Binder variants against a Providencia FimD/PapC C-terminal domain

The target is a FimD/PapC C-terminal domain-containing protein from Providencia.

Target sequence: MVYNVKRSNNKPLPFGANVTDQKGEAIGIVGQGGMVFISSEIATNAIITWNKGQCTFSLAAGNSKEVLCQ

Starting minibinder: MSLQDLINILEKLLENADELGARAVGRVGEVFDMIIEYLKGSKKFHPLAEPVSMLKQAFLSEARAASGSEARLVKISKDYIRALREKARKLQ

Folding the sequences together gives this model.
């Protein structure tokens, strides 16, 4: 699944950042241009973590619209 | 092959990217394949194999769009090498 994700402050997501589920399991990676690549059949939320912060977005909305990572 | 071996390969590739020019694209593709194979064999990280494979396809798409500009191909290659290196470091 490819998600188009943006931060609430409109700053870019760090390219290459780790993406985990709520249990901390690695499920994806941040690409360029707001793309986030995720493979999980059971996760409902994704957490993007980098050295200066983190944000969370919902996987339930599907991949057809831009999602907000807070 | 270990994560540290992959990191060392990425560092060397980054150092040589300007000299390789457009040939850096093929080398990045090869390293993508090495990383994907490593992930597939990892009990902890095998779920990342598909996302990283999708990232490889995004890289190849960008490289195809930039064909005809060696400077852009080198920049794209360096950006992806740095991202893969950072990802590999985080997995250690």
């Amino acid at each position: 699944m490819v998600y188009n994700v943006k931060r609430s402050n409109n700053k870019p997501l760090p390219f290459g950042a780790n993406v985990t589920d709520q249990k901390g399991e690695a499920i994806g990676i941040v690409g360029q241009g707001g793309m986030v690549f995720i493979s999980s059949e059971i996760a409902t939320n994704a957490i993007i973590t980098w050295n200066k912060g983190q944000c969370t977005f919902s996987l339930a909305a599907g991949n057809s619209k831009e999602v907000l990572c807070q | 092959m270990s994560l540290q071996d992959l990191i060392n390969i990425l560092e060397k590739l980054l150092e040589n990217a300007d000299e390789l020019g457009a040939r850096a694209v093929g080398r990045v593709g090869e390293v993508f394949d090495m990383i994907i194979e490593y992930l597939k064999g990892s009990k902890k990280f095998h779920p990342l194999a598909e996302p990283v494979s999708m990232l490889k396809q995004a890289f190849l798409s960008e490289a195809r769009a930039a064909s005809g500009s060696e400077a852009r191909l080198v920049k794209i290659s360096k950006d992806y090498i740095r991202a893969l290196r950072e990802k590999a470091r985080k997995l250690q």

All structures and binding changes here are computed predictions, not experimental observations.

The first variant has A to F at position 58, in binder helix 3, where alanine just grazes the target's F37. The model suggests that this leaves affinity far lower than before. No reliable bound structure emerges, perhaps because a phenyl ring cannot fit where a methyl group sits.

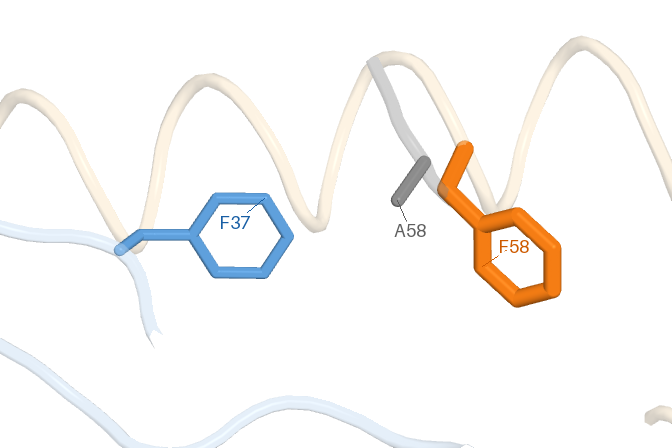
A to F at position 58 on the earlier pose, with the old side chain gray, the new one orange and target F37 blue. These views use one predicted model apiece and draw its polar contacts as dashes; only those that persist from model to model count as bonds in the text.

Let's talk about A to H at position 83, in helix 4, where alanine rests against the target's F15. It is predicted to hurt binding badly. The model cannot place the binder with confidence, which hints that there is too little room for a polar ring.

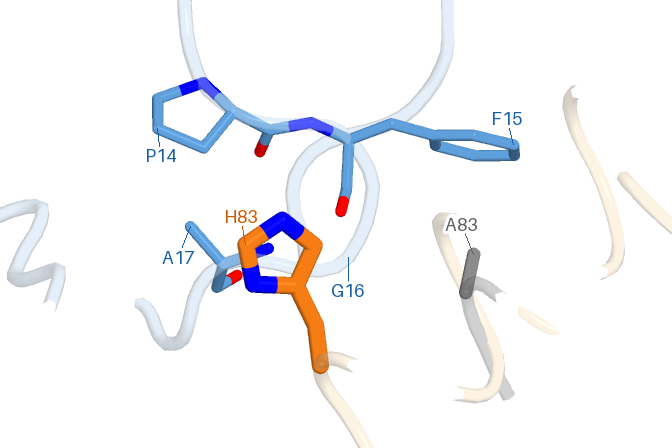
A to H at position 83 on the earlier pose, with target P14, F15, G16 and A17.

A to L at position 83 changes the same contact with target F15. Once leucine is in the sequence, expected affinity is far lower, and the pose is again uncertain. Leucine is hydrophobic, so size looks like a better explanation than polarity.

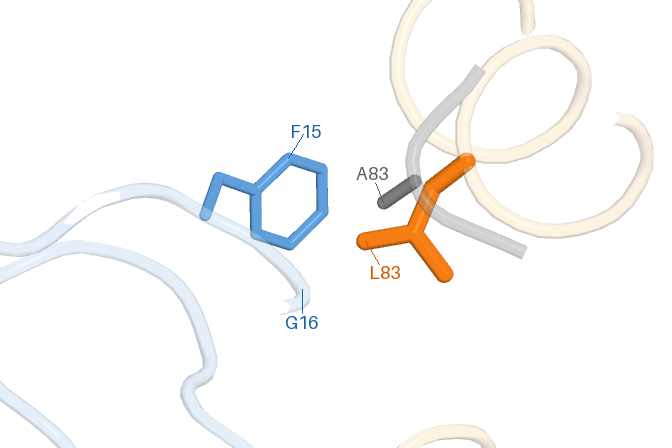
A to L at position 83, with target F15 and G16.

Next is L to R at position 48, in helix 3, where leucine lies across the target's A26, I27 and G28. The model suggests lower affinity. Arginine finds no lasting contact and the binder shifts, with its E50 leaving target S39 and its M54 moving onto target A26 and I27. This nonpolar patch probably offers little to a charged side chain.

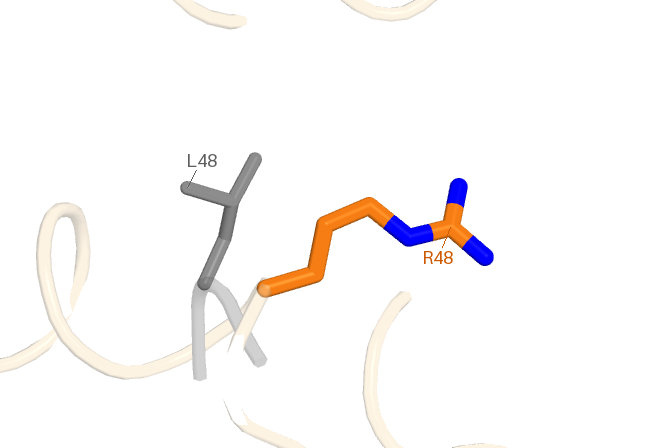
L to R at position 48, with the old binder overlaid on the new pose.

Consider E to H at position 62, a helix 3 glutamate that only brushes the target's Q32. Predicted binding suffers greatly, and no dependable pose remains. So light a contact doesn't explain so large a loss.

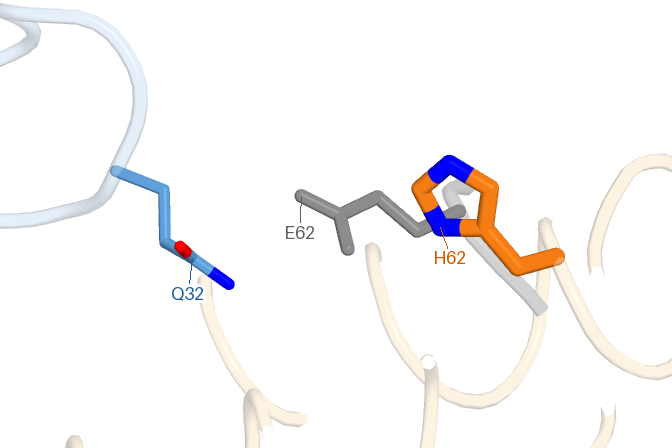
E to H at position 62 on the earlier pose, with target Q32.

E to Q at position 62 keeps the shape of that side chain near target Q32 but removes its charge. With glutamine in place, computed affinity is far lower. The complex is again uncertain, so the negative charge may matter in a way the contacts don't show.

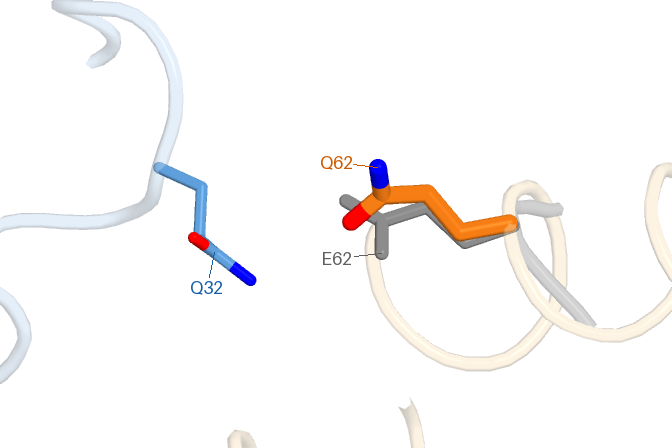
E to Q at position 62 on the earlier pose, with target Q32.

P to I at position 51 replaces a helix 3 proline nestled among the target's G28, F37, I38 and S39. The model puts affinity far below that of the start and finds no convincing pose. Proline's compact ring likely fits this spot more closely than a branched side chain can.

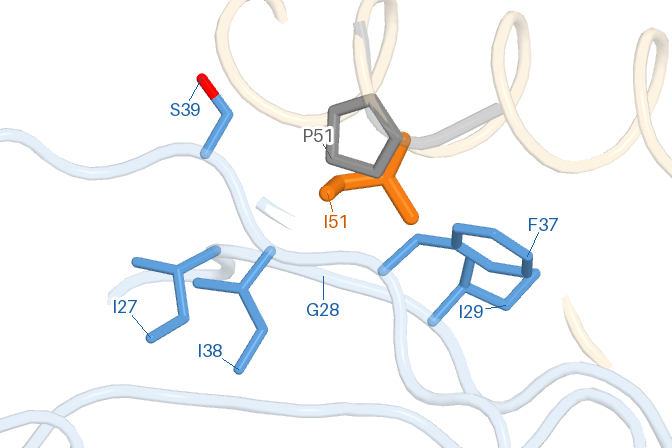
P to I at position 51 on the earlier pose, with target I27 to I29 and F37 to S39.

Now take P to R at position 47, where another helix 3 proline skims the target's A26 and S39. It helps predicted binding, so this becomes the best design so far and R47 is carried forward. Arginine forms salt bridges with D21 and E25 in a target loop. Pairing with these acids apparently outweighs the loss of binder E50's hydrogen bond to target S39 and of binder K87's packing against target N18.

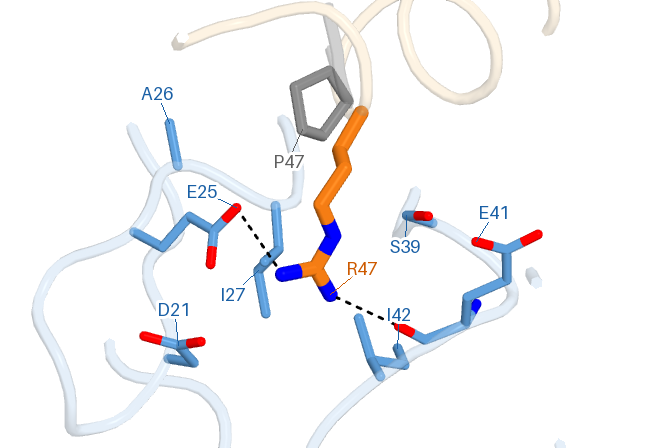
P to R at position 47, with target residues including D21, E25, A26, S39 and E41.

On that background comes A to Q at position 83, the alanine against target F15. Once glutamine is there, expected affinity is far below the best design so far. Q83 still touches F15, and binder E50 regains target S39, but binder L55 loses target I29 and binder K87 loses its hydrogen bond to the target's G28 backbone. Extra bulk plausibly disturbs the neighboring contacts, which would fit histidine and leucine too.

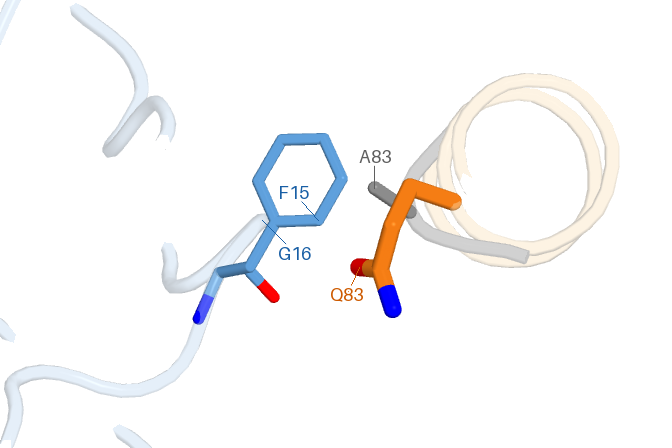
A to Q at position 83, with target F15 and G16.

Y to W at position 80 swaps a helix 4 tyrosine that leans on the target's F15 and Q32. The model suggests much weaker binding and gives no trustworthy pose. The larger indole may be unable to sit as tyrosine does.

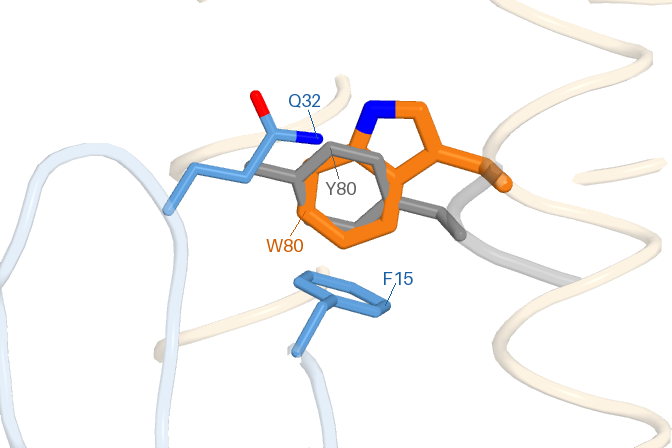
Y to W at position 80, with target F15 and Q32.

Let's look at E to S at position 62, the glutamate at the edge of target Q32. It hurts modelled binding severely and leaves the binder's placement unresolved. Histidine, glutamine and serine all lack the carboxylate, which points toward charge, though its role remains unclear.

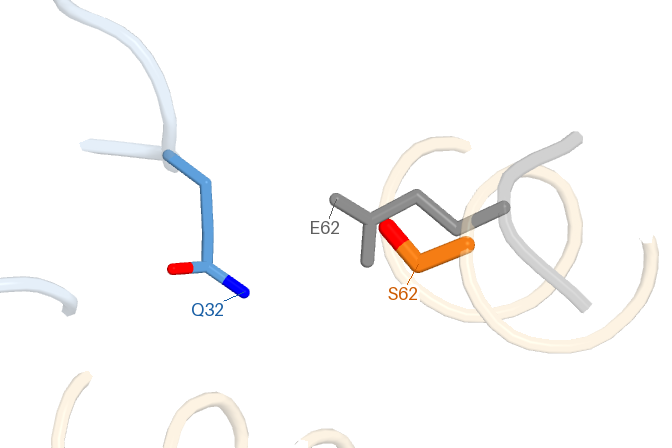
E to S at position 62 on the earlier pose, with target Q32.

Y to F at position 80 removes only the hydroxyl from the tyrosine touching target F15 and Q32. With this mutation, predicted affinity is far lower and there is no reliable pose. An aromatic ring alone seems insufficient. The hydroxyl appears to matter, although the contacts show no hydrogen bond from it to the target.

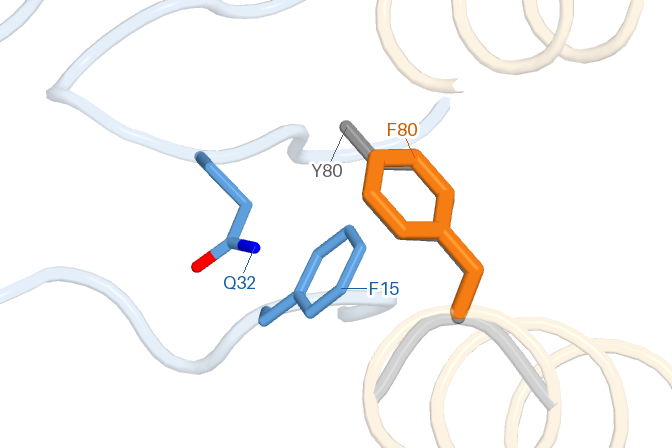
Y to F at position 80 on the earlier pose, with target F15 and Q32.

R to Q at position 64 alters a helix 3 arginine with no consistent target contact. The model leaves affinity about where it was, and the mutation is not kept. Glutamine doesn't engage the target either, which is probably why little changes, even though binder R47 picks up a salt bridge to target E41.

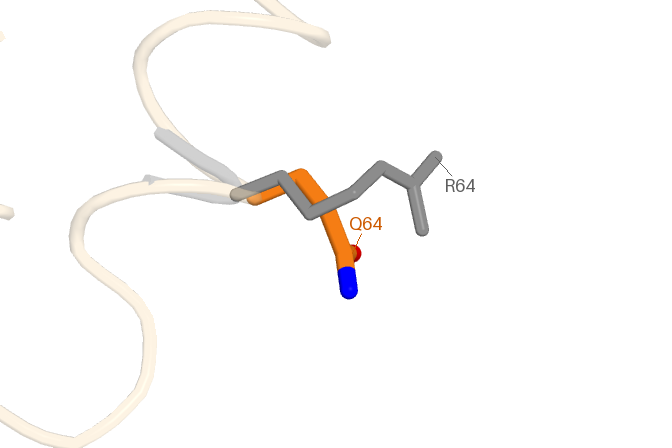
R to Q at position 64 of the binder.

L to S at position 48 replaces the leucine that covers target A26, I27 and G28. Predicted binding is far weaker than for the best design so far. Serine makes no lasting contact, and the binder shifts so that its P51 leaves target G28, F37 and I38. As with arginine, losing the hydrophobic side chain seems to let helix 3 slide.

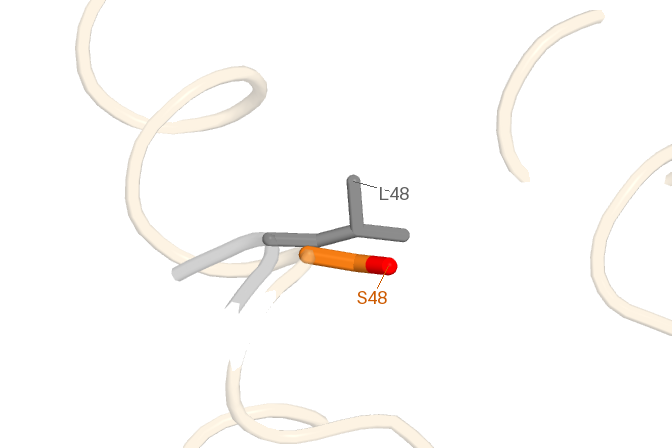
L to S at position 48, with the old binder overlaid on the new pose.

Turn to K to G at position 90, in helix 4, where lysine now makes only glancing contact with the target's N51. It improves predicted binding, and G90 joins R47 in the best design so far. The glycine backbone hydrogen bonds to target N18, binder K87 gains a backbone-to-backbone hydrogen bond with target G16, and binder R47 adds packing and a salt bridge with target E41. Removing the side chain may let this end of the helix settle closer to the target strand.

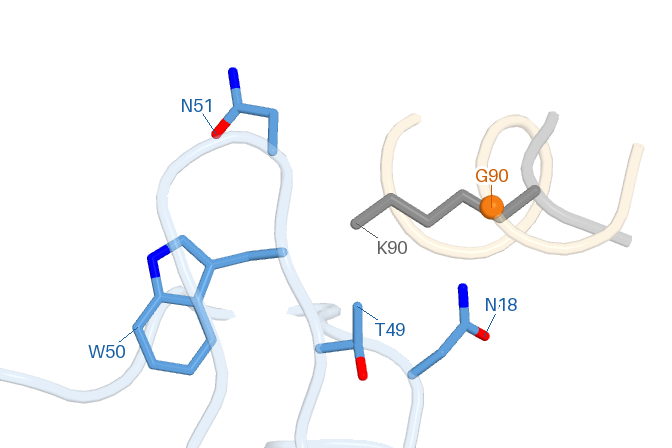
K to G at position 90, with target N18, T49, W50 and N51.

Then comes K to S at position 87. This helix 4 lysine packs against target N18 and I29 and hydrogen bonds to N18 and the G28 backbone, besides its backbone bond to G16. Once serine is in the sequence, expected affinity is higher, and the mutation is kept. S87 retains the contacts with target G16 and I29 and the hydrogen bond to N18, and adds a backbone hydrogen bond to N18. Binder G90 gives up its bond to N18, while binder L91 now packs there. A short polar side chain likely suits this close approach.

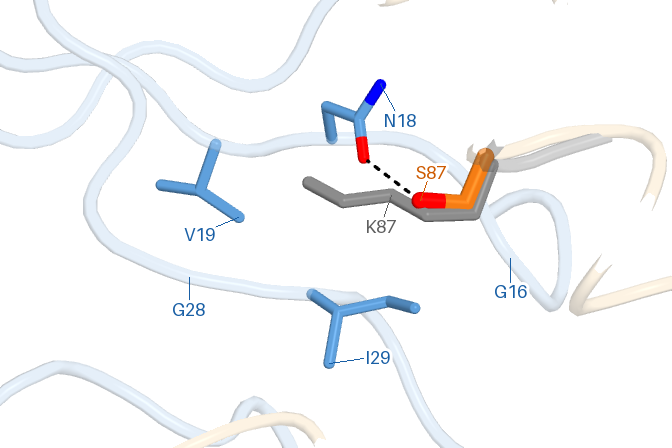
K to S at position 87, with target G16, N18, V19, G28 and I29.

Y to M at position 80 replaces the tyrosine resting on target F15. The model suggests far lower affinity, with no settled pose. Flexible methionine presumably cannot stand in for tyrosine's combination of ring and hydroxyl, any more than tryptophan or phenylalanine can.

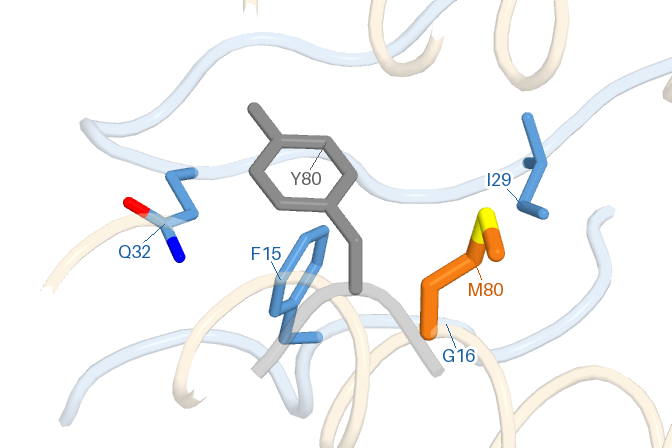
Y to M at position 80 on the earlier pose, with target F15, G16, I29 and Q32.

The best design overall combines P to R at position 47, K to S at position 87 and K to G at position 90. Its predicted binding is far better than the start's, with a confidently modelled interface.

Final sequence: MSLQDLINILEKLLENADELGARAVGRVGEVFDMIIEYLKGSKKFHRLAEPVSMLKQAFLSEARAASGSEARLVKISKDYIRALRESARGLQ

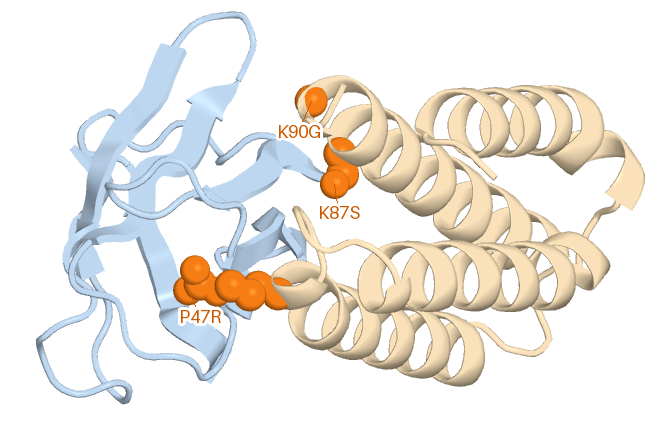
The final complex, with the target pale blue, the binder pale orange and the changed side chains as orange spheres.

On binder helix 3, the predictions favor arginine at 47 to pair with the target's D21, E25 and E41, leucine at 48 over target A26 to G28, and compact proline at 51. Hydrophobic binder residues M54 and L55 cover target F37, while binder E50 hydrogen bonds to target S40. On helix 4, the predictions favor tyrosine at 80 and alanine at 83 against target F15, with serine at 87 and glycine at 90 where the binder approaches target G16 and N18.

The predictions argue against added bulk at binder positions 58 and 83, a charged or small polar residue at 48, isoleucine at 51, and even conservative replacements for Y80. They also favor keeping glutamate at 62, however lightly it touches the target.